Editing a minibinder against the EthD domain-containing protein of Shimazuella alba

Target sequence: MIKSVIIYKNVENSDAFKQFYLHEILPRVKNITGIIGINITNILQQIREDVIPSIRGVQFIIELYFESEQTMNEVAHTFECQELMTIMKNEAPGEVTSLLGRQNTYTNSRQKFLYAPRWDNE

Starting binder sequence: DEEEEEDEYVKRLRKLSDKSIIALVPLMLKYSRNPKRAARVVAKAIKALRKKGRSEKLLRELKKEVREAAKSPEARRYLRENGILDEDD

The two are predicted to dock like this:
């Protein structure tokens, strides 16, 4: 699975960004054939003082999912995708950068059901 | 129909900020699978921006970006014929 990772930092108005996501990003993503999913992560805190200063102030991470690199390249030739990527880069508050990645997922097969309320923590 | 879809793209492009227009136009010309259609949309959009009196700075930057981004001979010819590029572009 291929994903585009868009990282936003130094977002002065977090609520304005959430409205931008809901009104400008999400509706457009839903109308683009070939984007099979979207995630947004709201960064709660930086756990460690980082030796990589460039990630200080990261607040939101948006991920766009594609089935394959071929599908992503095909989608990238559409007006709708070019418009979306331009809007995500230029119309959002804050500083933005992006990365392209291949996702590999491991699922722990020994996990219990997520909502097993008979779970006793001793 | 194709002309209605192109007119819709022109409307959407015109609603963007100047910065976004300058960024999007070269992407359309570089990466469209149909270079002539991309050139038609770009030409219509620039003509509409001129008519609405958008800044000369925006129009000058767009001409520069179009000159650098339009690689297809067919697209460049269309853009010259429509007054978007100069004859020696």
């Amino acid at each position: 699975m291929i994903k585009s990772v868009i990282i936003y930092k130094n977002v002065e108005n977090s609520d304005a960004f959430k409205q931008f996501y809901l009104h400008e990003i999400l509706p457009r993503v839903k109308n683009i054939t070939g984007i099979i999913g979207i995630n947004i992560t709201n960064i709660l805190q930086q756990i460690r003082e980082d030796v990589i200063p460039s990630i200080r102030g990261v607040q939101f991470i948006i991920e766009l999912y594609f089935e394959s690199e071929q599908t992503m390249n095909e989608v990238a030739h559409t007006f709708e995708c070019q418009e979306l990527m331009t809007i995500m880069k230029n119309e959002a508050p804050g500083e933005v950068t992006s990365l392209l990645g291949r996702q590999n997922t491991y699922t722990n097969s020994r996990q219990k059901f997520l909502y097993a309320p008979r779970w006793d923590n001793e | 129909d194709e002309e209605e879809e192109e007119d819709e793209y022109v409307k959407r492009l015109r609603k963007l900020s100047d910065k976004s227009i300058i960024a999007l136009v070269p992407l359309m010309l570089k990466y469209s699978r149909n270079p002539k259609r991309a050139a038609r949309v770009v030409a219509k959009a620039i003509k509409a921006l001129r008519k609405k009196g958008r800044s000369e700075k925006l129009l000058r930057e767009l001409k520069k970006e179009v000159r650098e981004a339009a690689k297809s001979p067919e697209a460049r010819r269309y853009l010259r014929e429509n007054g978007i590029l100069d004859e020696d572009d």

Every structure and effect described here is a computed prediction, not a measurement.

1. What is the expected affinity change for the binder edit S32D? A decrease. S32, in a loop, only grazes the target's H77 and Q82, and aspartate there finds no lasting partner. Farther off, the binder's Y9 trades the target's E80 for E83, which suggests that the new charge shifts how the binder sits. The starting design remains the template for further edits.

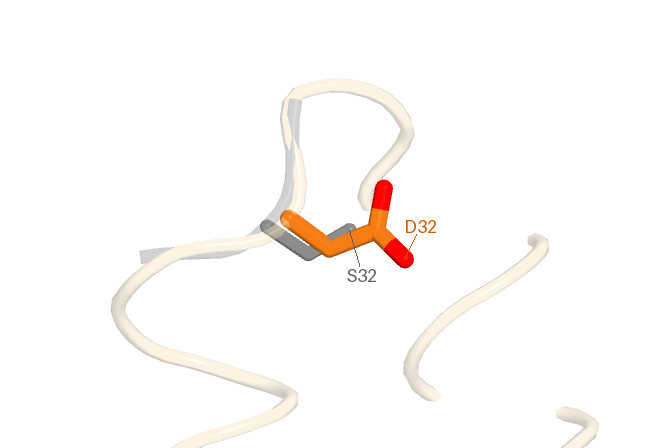
S32D, with the old binder laid onto the new pose, the old side chain gray and the new one orange; target residues, otherwise blue, are too distant to appear. Here and below, any dashes link polar atoms that lie close in one sampled model; only those that persist from model to model count as bonds in the text.

2. Would Y31D with R33K hurt the binder's grip on the target? Yes, predicted binding weakens. The binder's loop residue R33 rests against the target's H77, a contact that lysine does not keep, perhaps because it lacks arginine's flat end. In helix 2, aspartate at 31 only skims the target, as tyrosine did. Either edit could be responsible, and neither is kept.

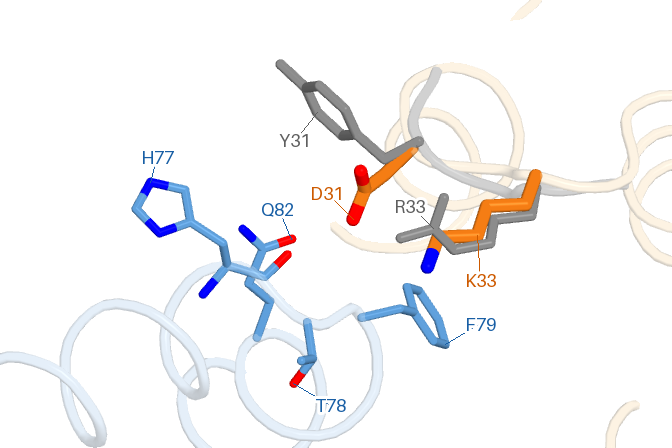
Y31D and R33K near the target's H77, T78, F79 and Q82, with the old binder laid onto the new pose.

3. If you tried R12L with L16E, what would you anticipate? A steep decline in predicted binding. In the template, R12 of helix 1 lies against the target's F79 and forms a salt bridge with its E83, while the binder's loop residue L16 meets the target's I87. The variant cannot be placed reliably, but losing both a charge pair and a hydrophobic contact is a plausible cause.

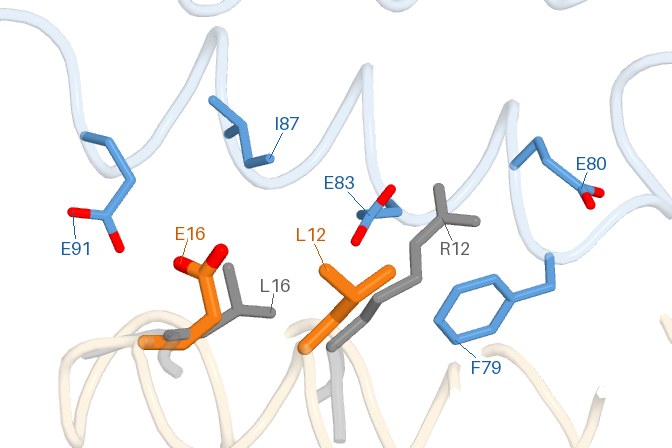
R12L and L16E laid onto the earlier pose, with the target's F79, E80, E83, I87 and E91.

4. How would S20E change the interaction? It is predicted to weaken it greatly. S20, in the binder's helix 2, hydrogen-bonds to the target's E91. No trustworthy pose emerges for the variant, though glutamate would probably crowd this spot and repel that acidic partner.

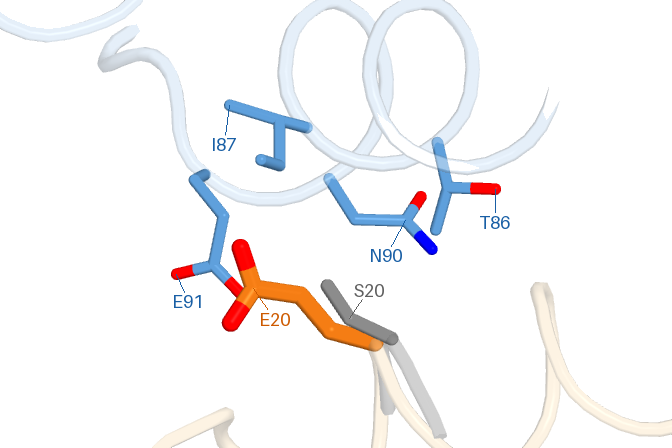
S20E laid onto the earlier pose, with the target's T86, I87, N90 and E91.

5. What affinity change is expected from E5L with Y9R? An increase. Both edits lie in helix 1, near the target's E80. Leucine at 5 makes no lasting contact but removes a negative charge from beside that glutamate. Arginine at 9 keeps tyrosine's contact with the target's F79 and replaces its hydrogen bond to E80 with a salt bridge. Better charge matching is the likely reason, though neither edit can take sole credit. Both enter the template.

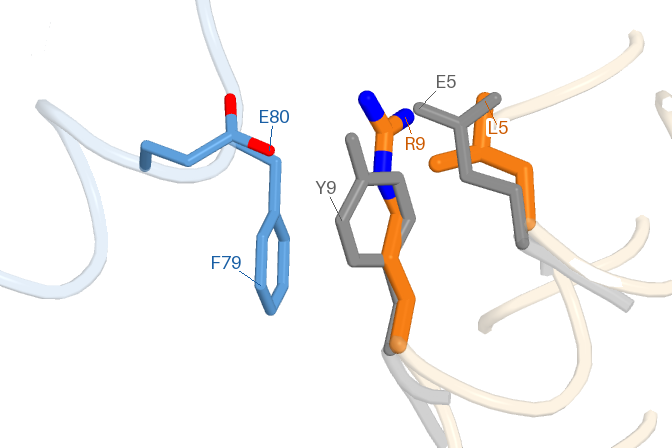
Y9R and E5L with the target's F79 and E80.

6. Would D1S with R33P loosen the binder's hold? Yes, modelled binding weakens. Binder position 1 has no stable contact either way. Proline at 33 only brushes the target's H77, against which the binder's Y31 now settles. As in round 2, losing R33 is a reasonable suspect, but it is not tested alone.

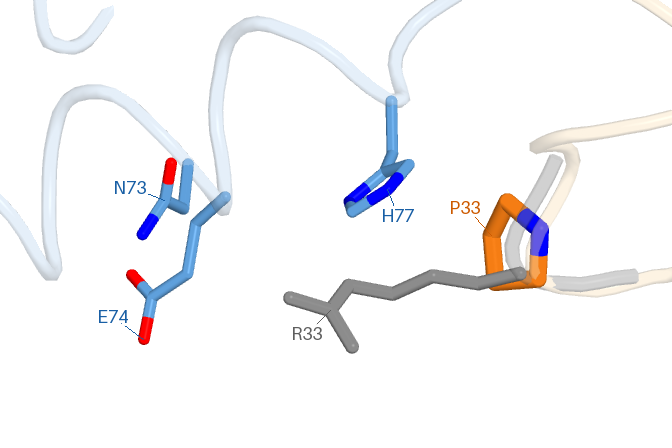
R33P with the target's N73, E74 and H77.

7. What would you anticipate from K19D with A23H? A large decline in predicted binding. In helix 2, K19 lies along the target's N90, which the shorter aspartate hardly reaches. Histidine at 23 presses on the target's T86, which alanine only grazed, while the binder's R12 and R33 lose their packing against the target's F79 and H77. Added bulk or reversed charge may be unseating the binder.

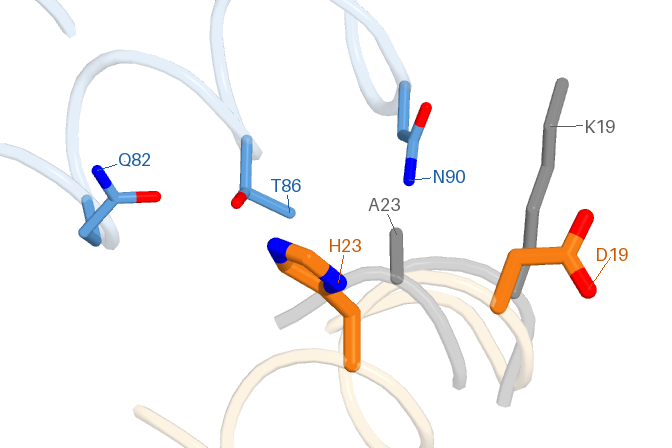
A23H and K19D with the target's Q82, T86 and N90.

8. How would L16E with L27K alter the interaction? It should weaken it sharply, by prediction. Glutamate at 16 still touches the target's I87 and gains a salt bridge to its R28, but sits near its acidic E24 and E91. In helix 2, lysine at 27 exchanges leucine's packing against the target's Q82 for hydrogen bonds to Q82 and T86 and contact with F79. The new polar bonds may not repay the repulsion and the cost of burying charges.

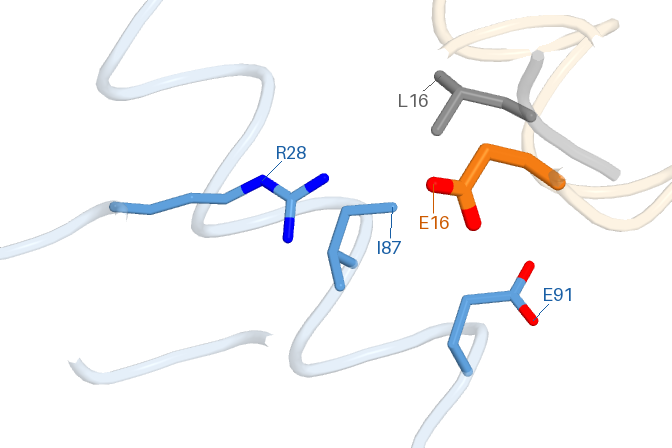
L16E with the target's R28, I87 and E91.

9. What is the expected affinity change for R9I with L27S? A large decrease. Isoleucine at 9 still meets the target's F79 but cannot form a salt bridge with its E80. Serine at 27 hydrogen-bonds to the target's Q82, offering much less surface than leucine. Lost charge pairing, lost packing or both could account for the drop.

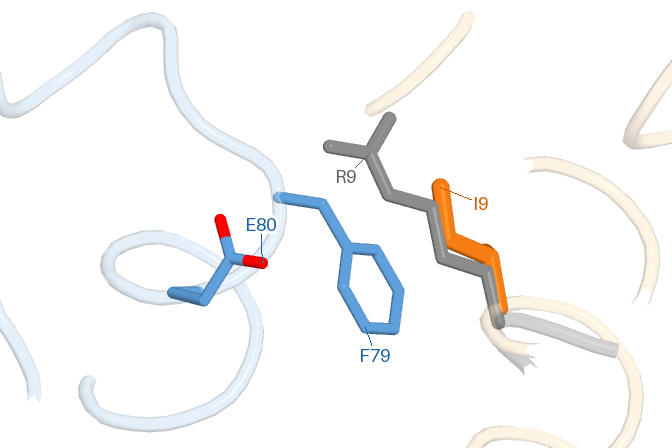
R9I with the target's F79 and E80.

10. Would S20G hurt the binder's grip? No, it is predicted to improve it. Glycine gives up serine's hydrogen bond to the target's E91 and only skims the surface, while the binder's L16 now reaches that same glutamate. Removing the side chain may allow a closer fit. The gain comes even though the binder's R9 loses its salt bridge to the target's E80, so that bridge appears dispensable here. S20G joins the template.

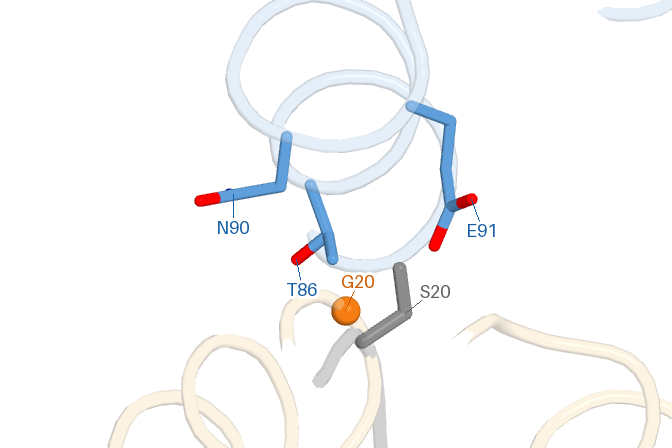
S20G with the target's T86, N90 and E91.

11. If you tried V66A, what outcome would you anticipate? Essentially no change in predicted binding. This position lies in the binder's helix 4, where neither valine nor alanine engages the target. The template keeps V66.

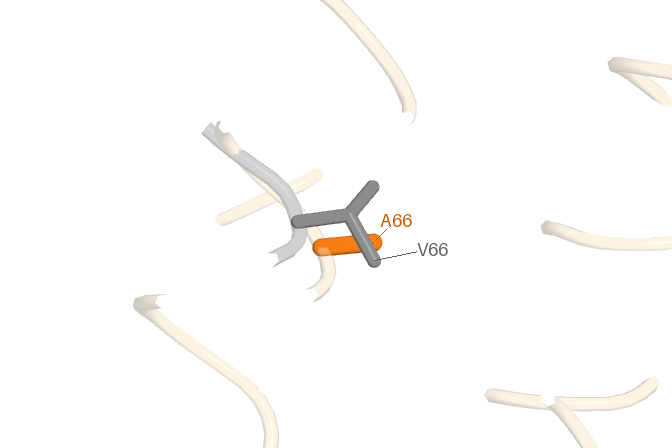
V66A, with no target residue near enough to draw.

12. How would S17G with G20A change the interaction? It is expected to weaken it. The binder's loop residue S17 hydrogen-bonds to the target's E91 through both backbone and side chain, and glycine keeps only the backbone bond. Alanine at 20 now rests on that glutamate, and the binder's L16 no longer does. This fits a need for room at 20, but the lost hydrogen bond could matter as much.

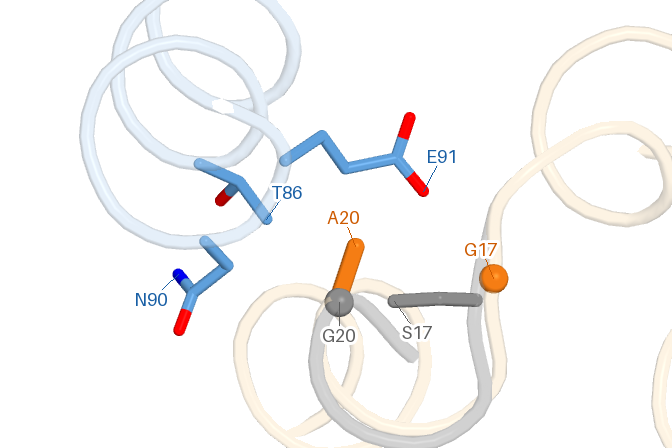
G20A and S17G with the target's T86, N90 and E91.

13. What affinity change is expected from R14L with R54Y? A large decrease. Neither binder position, 14 in helix 1 or 54 in a loop, holds on to the target before or after, so direct contacts do not explain it. The effect may be indirect: the binder's R9 and R12 both come away from the target's F79, and the binder's L24 from the target's Q82.

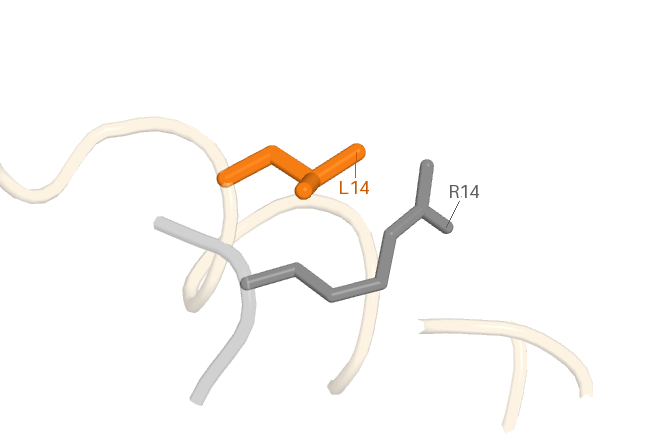
R14L, with no target residue close enough to show.

14. Would K36L weaken the binder's hold? No, predicted binding holds steady. In the binder's helix 3, neither lysine nor leucine makes a lasting contact with the target, so this charge seems to contribute little. The edit is not carried forward.

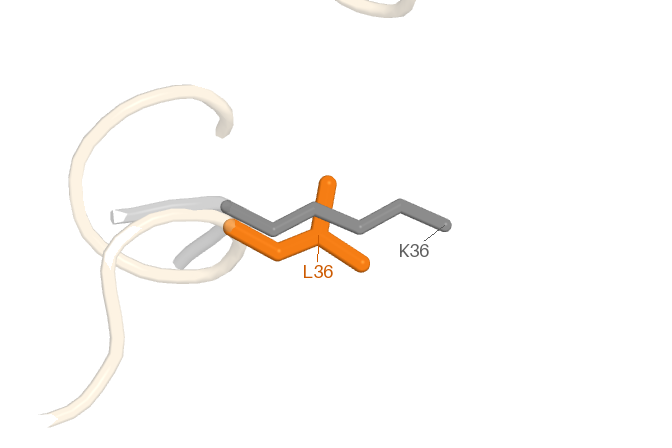
K36L, with no target residue within drawing range.

15. What would you anticipate from L16K with L24N? A steep decline in computed binding. In the template, L16 covers the target's I87 and E91, and L24 of helix 2 nestles among the target's Q82, E83 and T86. The variant has no dependable pose, so its contacts are unknown. Making both leucines polar probably strips away much of the interface's nonpolar centre.

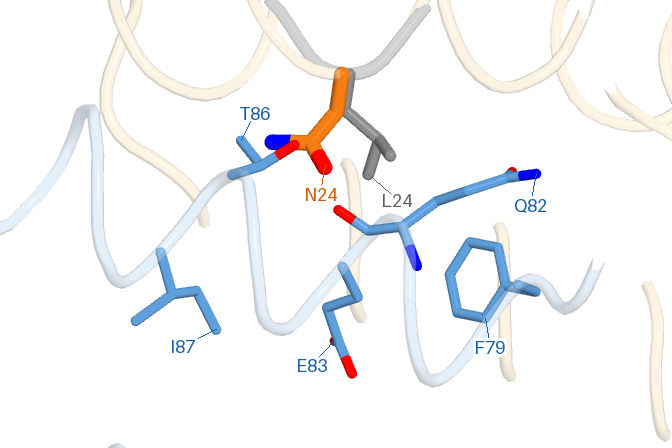
L24N laid onto the earlier pose, with the target's F79, Q82, E83, T86 and I87.

16. How would L16V change the interaction? It is predicted to weaken it greatly. Valine keeps the contact with the target's I87 but no longer reaches its E91. The binder's R12, K19 and L24 also lose packing, and a restored salt bridge from R9 to the target's E80 does not compensate. This lone edit suggests that being hydrophobic is not enough at 16, where leucine's length and shape seem to count.

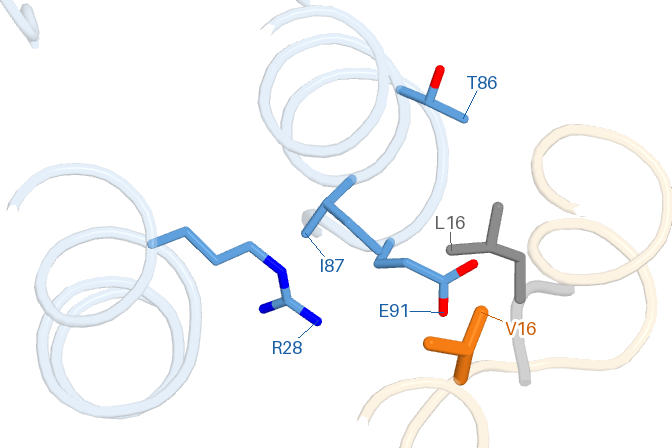
L16V with the target's R28, T86, I87 and E91.

17. What is the expected affinity change for E68K? None to speak of. Position 68, in the binder's helix 4, stays out of contact with either charge. Although the target site is acidic, adding positive charge away from it brings no evident benefit, and the template stands.

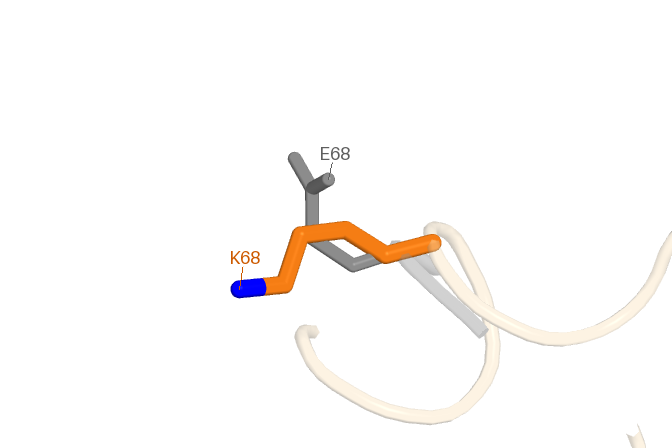
E68K, with no target residue near enough to appear.

18. Would R14L with Y31N hurt the binder's grip? No, binding is expected to hold steady. Position 14 remains off the interface, and asparagine at 31 brushes the target's A76, H77 and Q82, as tyrosine does. Since R14L is tolerated here, the drop in round 13 more likely comes from R54Y or from that pairing. The template is unchanged.

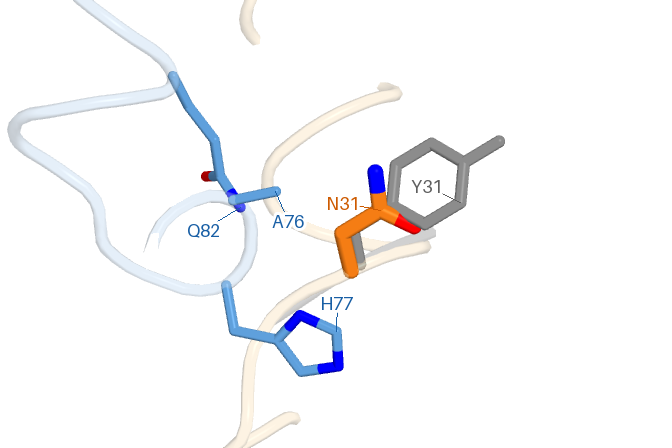
Y31N with the target's A76, H77 and Q82.

19. If you tried Y31N alone, what would you anticipate? Essentially no change in predicted binding. Asparagine replaces tyrosine's glancing contacts with a backbone hydrogen bond to the target's H77. An extra bond at the rim may do little because water is an equally good partner there. The template keeps Y31.

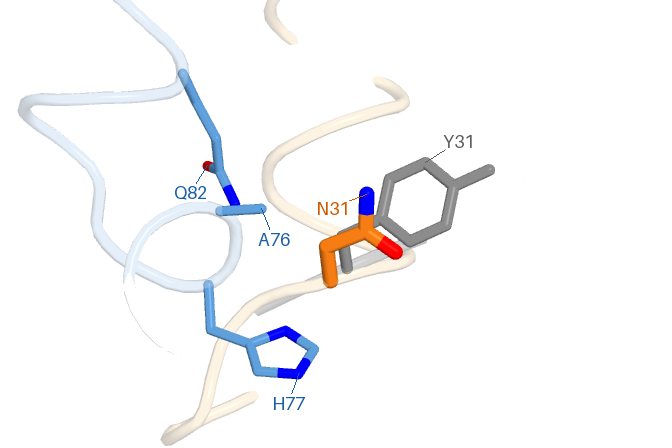
Y31N beside the target's A76, H77 and Q82.

The best design carries E5L, Y9R and S20G. Its interface is modelled with confidence, and it is predicted to bind better than the starting design.

Final binder sequence: DEEELEDERVKRLRKLSDKGIIALVPLMLKYSRNPKRAARVVAKAIKALRKKGRSEKLLRELKKEVREAAKSPEARRYLRENGILDEDD

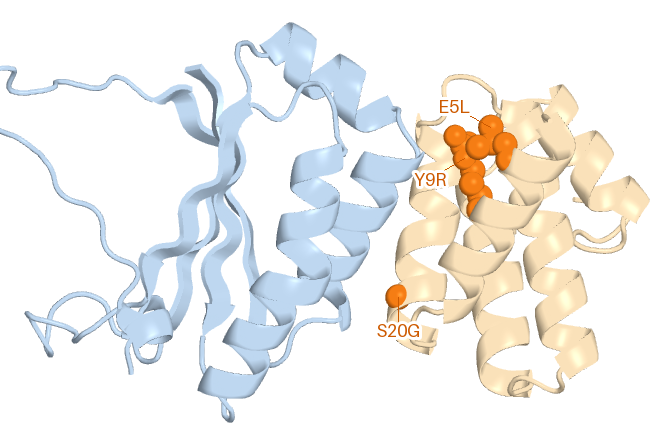
The whole final complex, with the target pale blue, the binder pale orange and the side chains that differ from the start as orange spheres.

What does this target want from a binder? The predictions favor a close fit along its acidic, mostly helical stretch from E74 to E91. Binder leucines supply the central packing: L16 against the target's I87 and E91, L24 against its Q82, E83 and T86, and L27 against its Q82. The evidence is clearest at 16, where even valine is costly. Nearby, the favored binder has glycine at 20, a serine at 17 that hydrogen-bonds to the target's E91, and a long lysine at 19 lying along the target's N90.

Around the target's F79, E80 and E83, the predictions favor side chains that combine packing with positive charge, as the binder's R9 and R12 do, with no acid at binder position 5. The binder's M28 adds nonpolar contact with the target's F79, and the binder's R33 holds the edge at the target's H77 and E74. Most of these preferences rest on paired edits or on contacts alone.

The predictions argue against acids at binder positions 20 and 32, against polar replacements for the central leucines, and against trading packing for extra hydrogen bonds. Binder positions 36, 66 and 68 tolerate the edits tried, as 31 tolerates asparagine, but R14L with R54Y shows that edits away from the interface can still cost much predicted affinity.